# Reading a minibinder interface on an MD-2-related protein

The starting design is a 66-residue minibinder with two helices and a strand, set against an MD-2-related lipid-recognition domain-containing protein from Spodoptera. Every structure and binding outcome here comes from computation, not experiment.

Target sequence: MVKYSTSVIFISIALLVTTSEVEYGEFDLRVVSYEVCKAPKKINCCDVTAYTYDNIWIKYDVTTKENMTAIKALFVGSLNNKELIRFRVNDMCTHIFFKPLVLAAFNLTDSCGVFKGHHAFRIDVRATTRNLYGGKFMYGNWSYRVSFFNDKCNLHCGIMKLAVTPKKKIEALF

Starting design: MTDKEKLLKVFLIIQRKIVNAYKGIPDDSDDPMGAWIQFKVKTKKEMLLMLMIFTQEYLFVLKKME

Backbone model:
Amino acid sequence: MVKYSTSVIFISIALLVTTSEVEYGEFDLRVVSYEVCKAPKKINCCDVTAYTYDNIWIKYDVTTKENMTAIKALFVGSLNNKELIRFRVNDMCTHIFFKPLVLAAFNLTDSCGVFKGHHAFRIDVRATTRNLYGGKFMYGNWSYRVSFFNDKCNLHCGIMKLAVTPKKKIEALF
Amino acid sequence: MTDKEKLLKVFLIIQRKIVNAYKGIPDDSDDPMGAWIQFKVKTKKEMLLMLMIFTQEYLFVLKKME
Repeated sequence: MVKYSTSVIFISIALLVTTSEVEYGEFDLRVVSYEVCKAPKKINCCDVTAYTYDNIWIKYDVTTKENMTAIKALFVGSLNNKELIRFRVNDMCTHIFFKPLVLAAFNLTDSCGVFKGHHAFRIDVRATTRNLYGGKFMYGNWSYRVSFFNDKCNLHCGIMKLAVTPKKKIEALF
Repeated sequence: MTDKEKLLKVFLIIQRKIVNAYKGIPDDSDDPMGAWIQFKVKTKKEMLLMLMIFTQEYLFVLKKME
């Protein structure tokens, strides 16, 4: 049965990973840098400034010139300068993981999109990453290129570099 | 199709894509949620770690749907 086969695969993978704790596990995360990059379209519908601080936060200031709908995203993830994953979302506002982030970032309740006006928000990269992967991740120097755009124009492109290291155990509690 | 069935289908496609990337088998199909993912894993270790990461993401999302 599909249910049981899936469970066997999960258990087998978990057992293999427990023997490789050196490269995967509970982690600390620091945002090392954030840089603006060239997005894929010829024109921009938004003016975006962004910077990182305290090795955790990215602050965004977005000025949207005209409403943007059907926002696509392209994520390119590299570990220690080796690309491992590309991930494209065809519409951020229909994606189970990304729709809530759009609504929260732009303070929306009903309609999902990027609307004309000025929007300022920050993202706790450490907490967000811990919540996505059950608190464990691959250690190393990660680079994520994130591009947001639609068929007409760009929202933003950024390159986020992260240092992911083993979480220090509490030694004072014997 | 329910949200849980869509999630399972997406996850199975992701597992197939990770294994196919390791085997060098092209796999550029979309998933039913209108997303697309491509893996560039080349070692067995990278494949197994990536499978585990997305398995944990699936279980985490499934729990949130309770």

The binder's strand and flanking loops run alongside a target strand, pairing backbones with the target's Leu84, Arg86, Arg88 and Asn90. The binder's second helix lies against target residues including Tyr24, Phe97, Tyr133 and Met138, and its Lys45 and Glu46 form salt bridges with the target's Glu23 and Lys82.

Each trial makes substitutions in the binder and is compared with the reference, the best design so far.

## Trial 1: F39Y and L59F

What happens when F39Y adds a hydroxyl to the strand and L59F adds a ring to the second helix?

Prediction: Binding is expected to weaken. The binder's Phe39 rests on the target's Ile85 in the reference, while its Leu59 has no consistent partner. A hydroxyl may suit that nonpolar contact poorly, but the variant has no reliable pose, and neither substitution can be singled out.

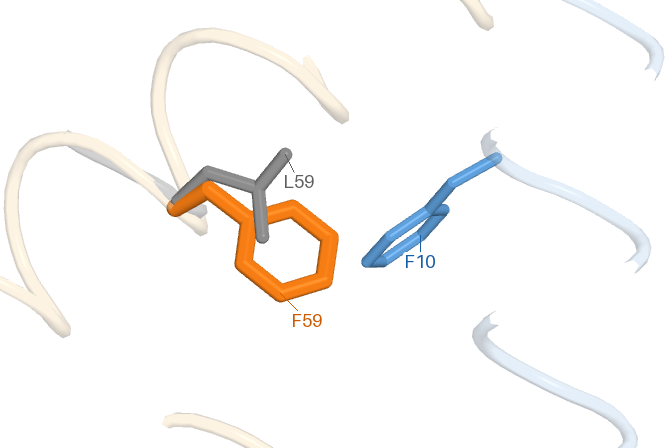
L59F near the target's Phe10, overlaid on the reference pose, with the old side chain gray, the new one orange and target residues blue. Only one of the repeated predictions is pictured each time, with dashes for its possible hydrogen bonds; the discussion ignores those that don't recur across predictions.

## Trial 2: I37V and F54L

How do two smaller hydrophobic side chains, I37V and F54L, fare?

Prediction: By the model, this variant is less likely to bind. The binder's Ile37 and Phe54 both meet the target's Ile85, and Ile37 also reaches target Phe87. Trimming both may leave this patch underfilled, though no dependable pose emerges to show it.

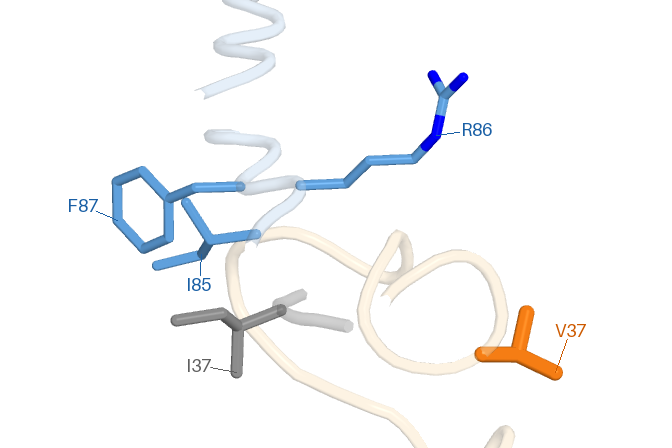
I37V beside the target's Ile85, Arg86 and Phe87, overlaid on the reference pose.

## Trial 3: V41I, L51K and F60Y

What follows from combining V41I, L51K and F60Y?

Prediction: The trio is predicted to weaken binding. In the reference, binder Val41 grazes target Leu84, binder Leu51 has no regular contact, and binder Phe60 lies against target Asn131 and Leu132. The added bulk, charge or hydroxyl could each matter, and the uncertain pose cannot separate them.

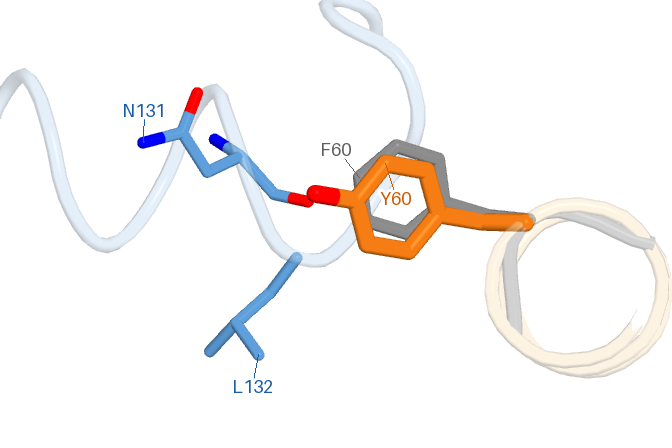
F60Y with the target's Asn131 and Leu132, overlaid on the reference pose.

## Trial 4: M52F and F60I

What if the second helix gains a ring through M52F and gives one up through F60I?

Prediction: Modelled binding stays about level. The binder's Phe52 keeps methionine's contact with target Tyr24 and adds target Ile13, Ala14 and Val17. Binder Ile60 moves from target Asn131 and Leu132 to Tyr133, which the binder's Glu57 stops touching. Gains and losses may cancel, and the starting design remains the reference.

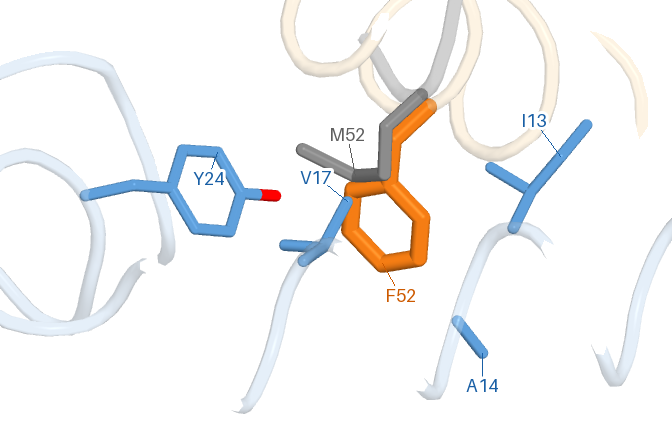
M52F among the target's Ile13, Ala14, Val17 and Tyr24.

## Trial 5: M33E, Q56E and L59Y

How does the interface respond to two acids and a tyrosine, M33E, Q56E and L59Y?

Prediction: Together they are predicted to strengthen binding greatly. The binder's Glu33 keeps the contact with target Ile96 and adds His95. Binder Glu56 settles against target Tyr133, which glutamine only brushed. Binder Tyr59, replacing an unengaged leucine, meets target Thr6, Ile9 and Phe10 and hydrogen-bonds to the Phe10 backbone.

Elsewhere, the binder's Ile14 and Phe54 now reach target Phe97, and its Ala35 reaches target Val89. This suggests a closer fit overall, with no single substitution earning the credit. All three carry forward in the new reference.

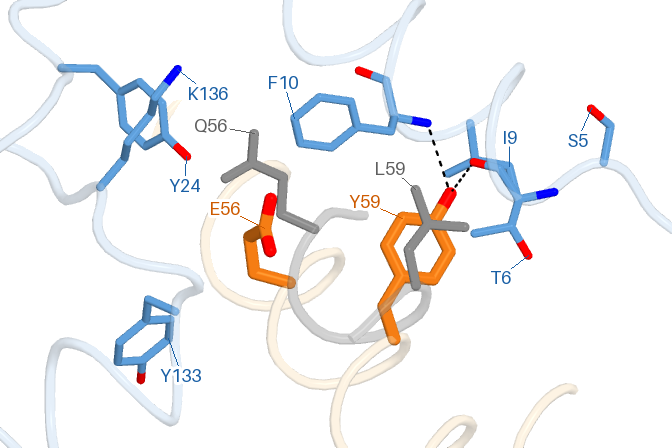
L59Y and Q56E with target residues including Thr6, Ile9, Phe10 and Tyr133.

## Trial 6: A35P and K40D

What do A35P and K40D do at either end of the binder's strand?

Prediction: Expected binding falls sharply, and the pose becomes unreliable. In the reference, binder Ala35 sits against target Val89 and Phe98, while binder Lys40 lies against target Glu83 and pairs backbones with Leu84. Proline may distort the strand, and aspartate may repel that target glutamate.

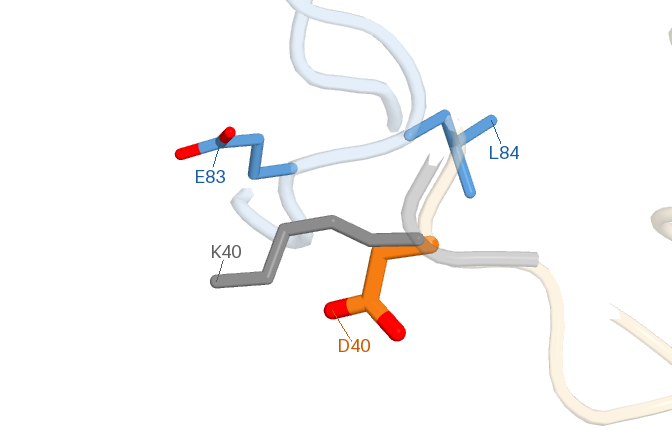
K40D beside the target's Glu83 and Leu84.

## Trial 7: A35R and T55H

What comes of the larger side chains in A35R and T55H?

Prediction: The model makes binding far less likely and offers no trustworthy pose. The binder's Ala35 faces target Val89 and Phe98, and its Thr55 touches target Ile13. These nonpolar surroundings probably suit a long, charged arginine or a polar ring poorly.

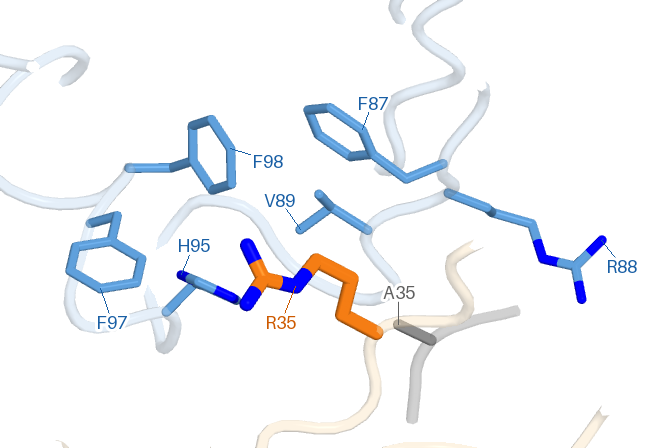
A35R with target residues including Phe87, Val89 and Phe98.

## Trial 8: L48I and F54G

How does the second helix take L48I and F54G?

Prediction: A large loss of binding is predicted, with no settled pose. Binder Leu48 touches target Leu16 in the reference, and binder Phe54 spans target Ile85 and Phe97. Glycine removes that bridge and tends to destabilize helices, making it the likelier cause, although isoleucine's different branching may contribute.

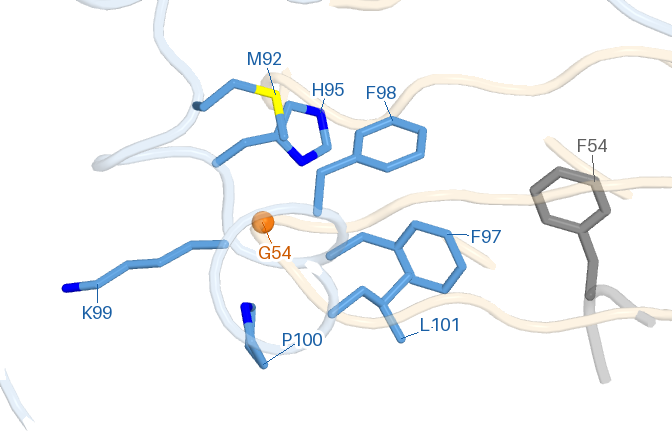
F54G with target residues including Phe97, Phe98 and Leu101, overlaid on the reference pose.

## Trial 9: E33P, G34A and E56H

What happens with E33P and G34A in the loop before the strand, plus E56H in the second helix?

Prediction: This combination is predicted to weaken binding severely. In the reference, binder Glu33 lies on target His95 and Ile96, binder Gly34 hydrogen-bonds through its backbone to target Asn90, and binder Glu56 meets target Tyr133. Proline and alanine both restrict the backbone, possibly denying the loop its shape, but the variant cannot be placed with confidence.

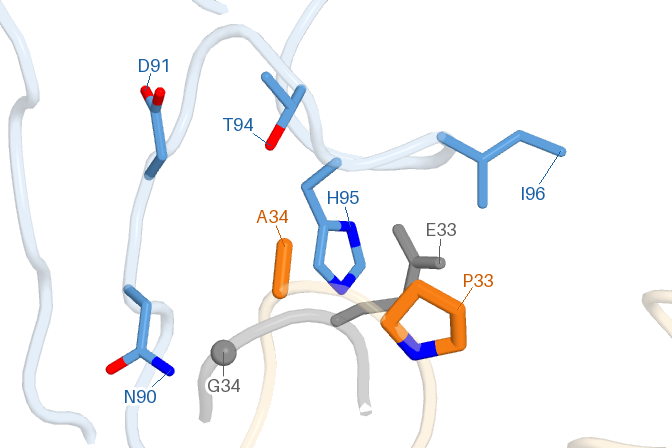
G34A and E33P near the target's Asn90, His95 and Ile96.

## Trial 10: M50I, E56H and Y58L

What does E56H do in different company, with M50I and Y58L?

Prediction: Computed binding barely moves, so the reference stands. The binder's His56 keeps target Tyr133 and adds a hydrogen bond to target Tyr24. Binder Ile50 retains target Leu84 but loses Ile85, and binder Leu58, like the tyrosine before it, only skims the target. Since His56 is tolerated here, the loop substitutions become the likelier explanation for trial 9.

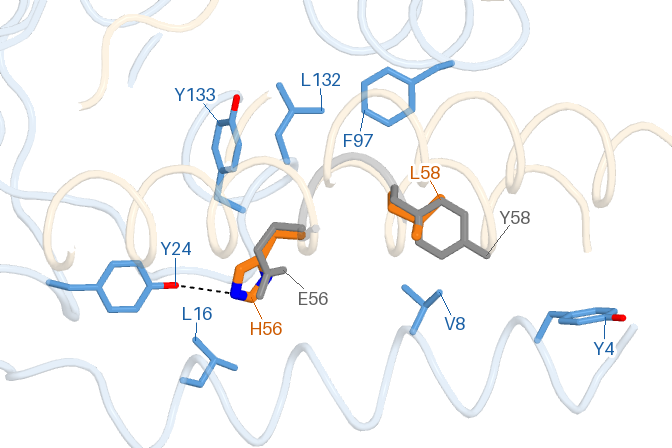
E56H and Y58L with target residues including Tyr24, Phe97 and Tyr133.

## Trial 11: E57L and Y59F

What results when E57L and Y59F strip polar groups from the second helix?

Prediction: The pair is predicted to strengthen binding. The binder's Leu57 touches target Phe97, Leu101 and Tyr133 as glutamate did, without the hydrogen bond to Tyr133. Removing a charge from these largely hydrophobic surroundings plausibly outweighs that loss. Binder Phe59 keeps none of tyrosine's steady contacts, which points toward Leu57 without isolating it.

Elsewhere, binder Val10 gains target His95, binder Phe60 gains target Leu101, and binder Glu33 hydrogen-bonds to the target's Ile96 backbone. Both substitutions enter the reference.

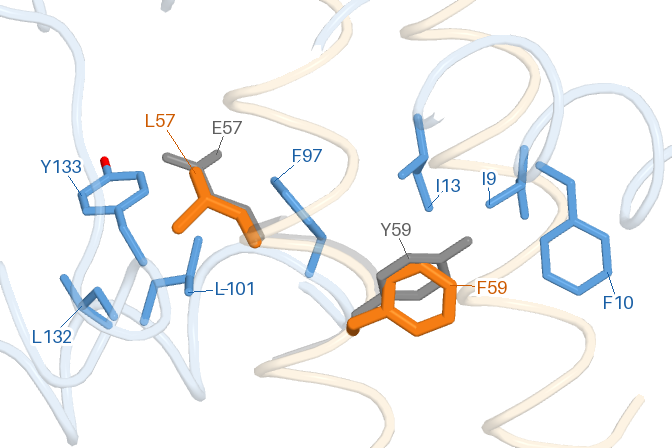
E57L and Y59F with target residues including Phe10, Phe97, Leu101 and Tyr133.

## Trial 12: V10A, E46Q and M50F

What is the net effect of V10A, E46Q and M50F?

Prediction: Binding becomes less likely by the model. The binder's Ala10 only brushes the target, where valine rested on target His95 and Phe97. Binder Gln46 gives up the salt bridge to target Lys82. Binder Phe50 adds target Ile85 to the existing Leu84 contact, apparently too little to compensate.

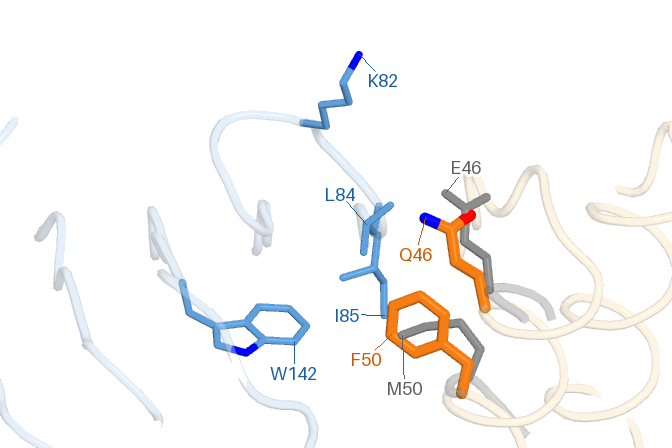
M50F and E46Q near the target's Lys82, Leu84, Ile85 and Trp142.

## Trial 13: G34H and K40L

How do G34H and K40L affect the loops flanking the strand?

Prediction: Modelled binding weakens greatly, and no reliable pose remains. Histidine may crowd the place where binder Gly34 bonds to target Asn90. Leucine removes the like charge between binder Lys40 and target Arg86, but cannot form the lysine's salt bridge with target Glu83.

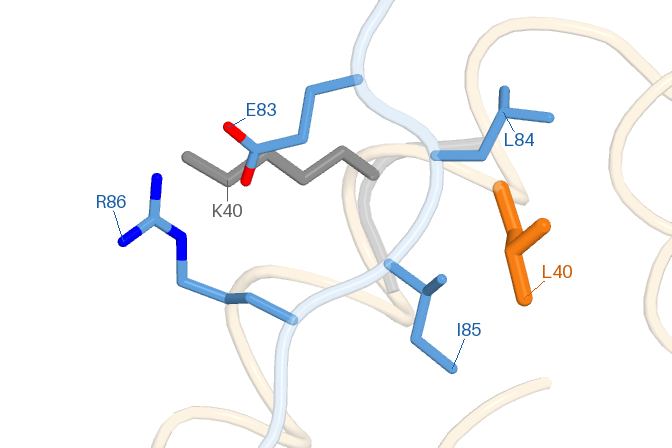
K40L beside the target's Glu83, Leu84, Ile85 and Arg86, overlaid on the reference pose.

## Trial 14: L12Q and L51F

What about L12Q and L51F, one in each helix?

Prediction: Expected binding is essentially unchanged, and neither is kept. Neither binder leucine has a steady partner in the reference. The binder's Gln12 picks up target Tyr4, while its Phe51 stays unengaged, consistent with both lying outside the main interface.

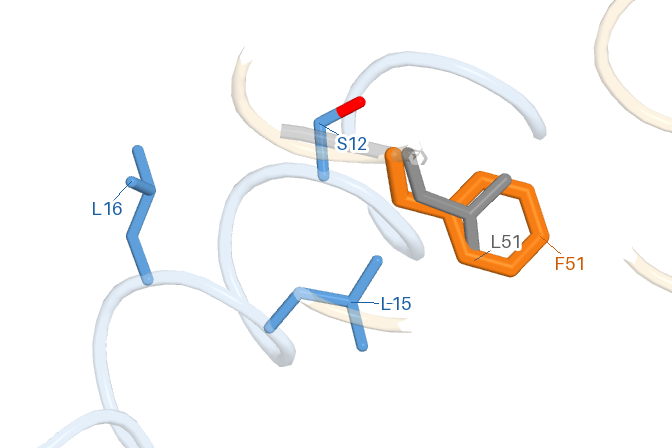
L51F near the target's Ser12, Leu15 and Leu16.

## Trial 15: F39L and V61Q

Where do F39L and V61Q leave the design?

Prediction: It is far less likely to bind, by the model. The binder's Leu39 still touches target Ile85. Binder Gln61 keeps target Phe97 and hydrogen-bonds to the target's Leu132 backbone, but loses valine's contacts with Pro100 and Leu101. The binder's Lys6 and Val10 also lose their contacts with target residues 95 to 97. Despite some gains elsewhere, a polar group in this hydrophobic patch seems costly, though the smaller Leu39 may share responsibility.

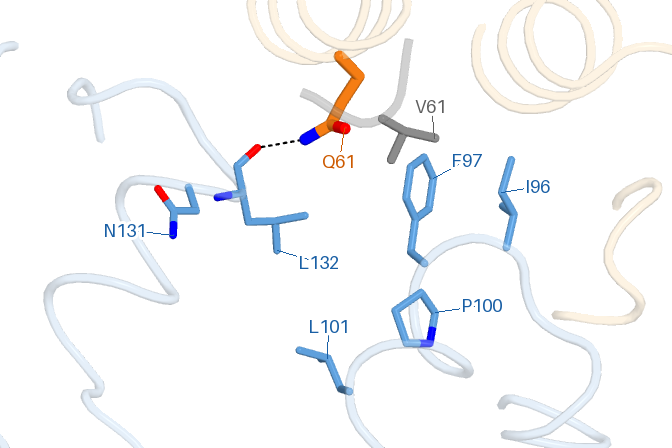
V61Q with target residues including Phe97, Pro100, Leu101 and Leu132.

## Trial 16: G34R, E46D and M50E

What follows from the charged side chains of G34R, E46D and M50E?

Prediction: A steep drop in binding is predicted, without a dependable pose. Arginine replaces the binder glycine that bonds to target Asn90. The binder's shorter Asp46 may struggle to reach target Lys82, and its Glu50 puts a charge where methionine meets target Leu84. Any of these could contribute.

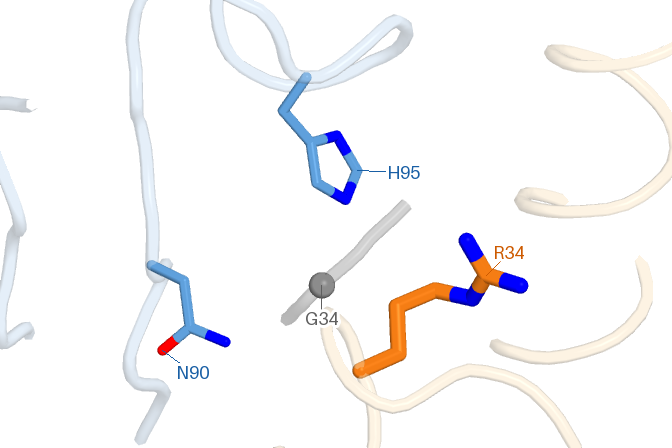
G34R near the target's Asn90 and His95, overlaid on the reference pose.

## The final design

The best design comes from trial 11 and differs from the start by M33E, Q56E, E57L and L59F. Its interface is modelled with confidence, and it is predicted to bind far better than the starting design.

Final design: MTDKEKLLKVFLIIQRKIVNAYKGIPDDSDDPEGAWIQFKVKTKKEMLLMLMIFTELYFFVLKKME

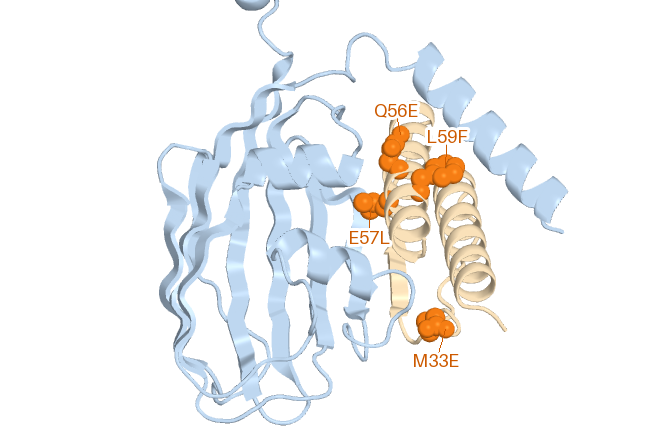
The final complex, with the target pale blue, the binder pale orange and side chains that differ from the start as orange spheres.

## What this target wants

The predictions favor a strand paired with the target's Leu84 to Asn90, with glycine at binder position 34, a small alanine at 35, and substantial hydrophobic side chains at 37 and 39. Every variant replacing the binder's Gly34 or Ala35 is predicted to bind far worse, although each carries other substitutions too.

They also favor a hydrophobic face against the target's Ile85, Phe97, Leu101 and Tyr133, supplied by the binder's Val10, Ile53, Phe54, Leu57, Phe60 and Val61. Around it, the favored design keeps the binder's Lys40, Lys45 and Glu46 opposite the target's Glu83, Glu23 and Lys82, and has glutamate at binder positions 33 and 56, with histidine also tolerated at 56.

The models argue against stiffening or crowding the loop before the strand, shrinking the central hydrophobic side chains, placing polar groups among them, and giving up salt bridges. An extra hydrogen bond is not enough by itself: on this target, the predictions appear to favor well-matched nonpolar packing.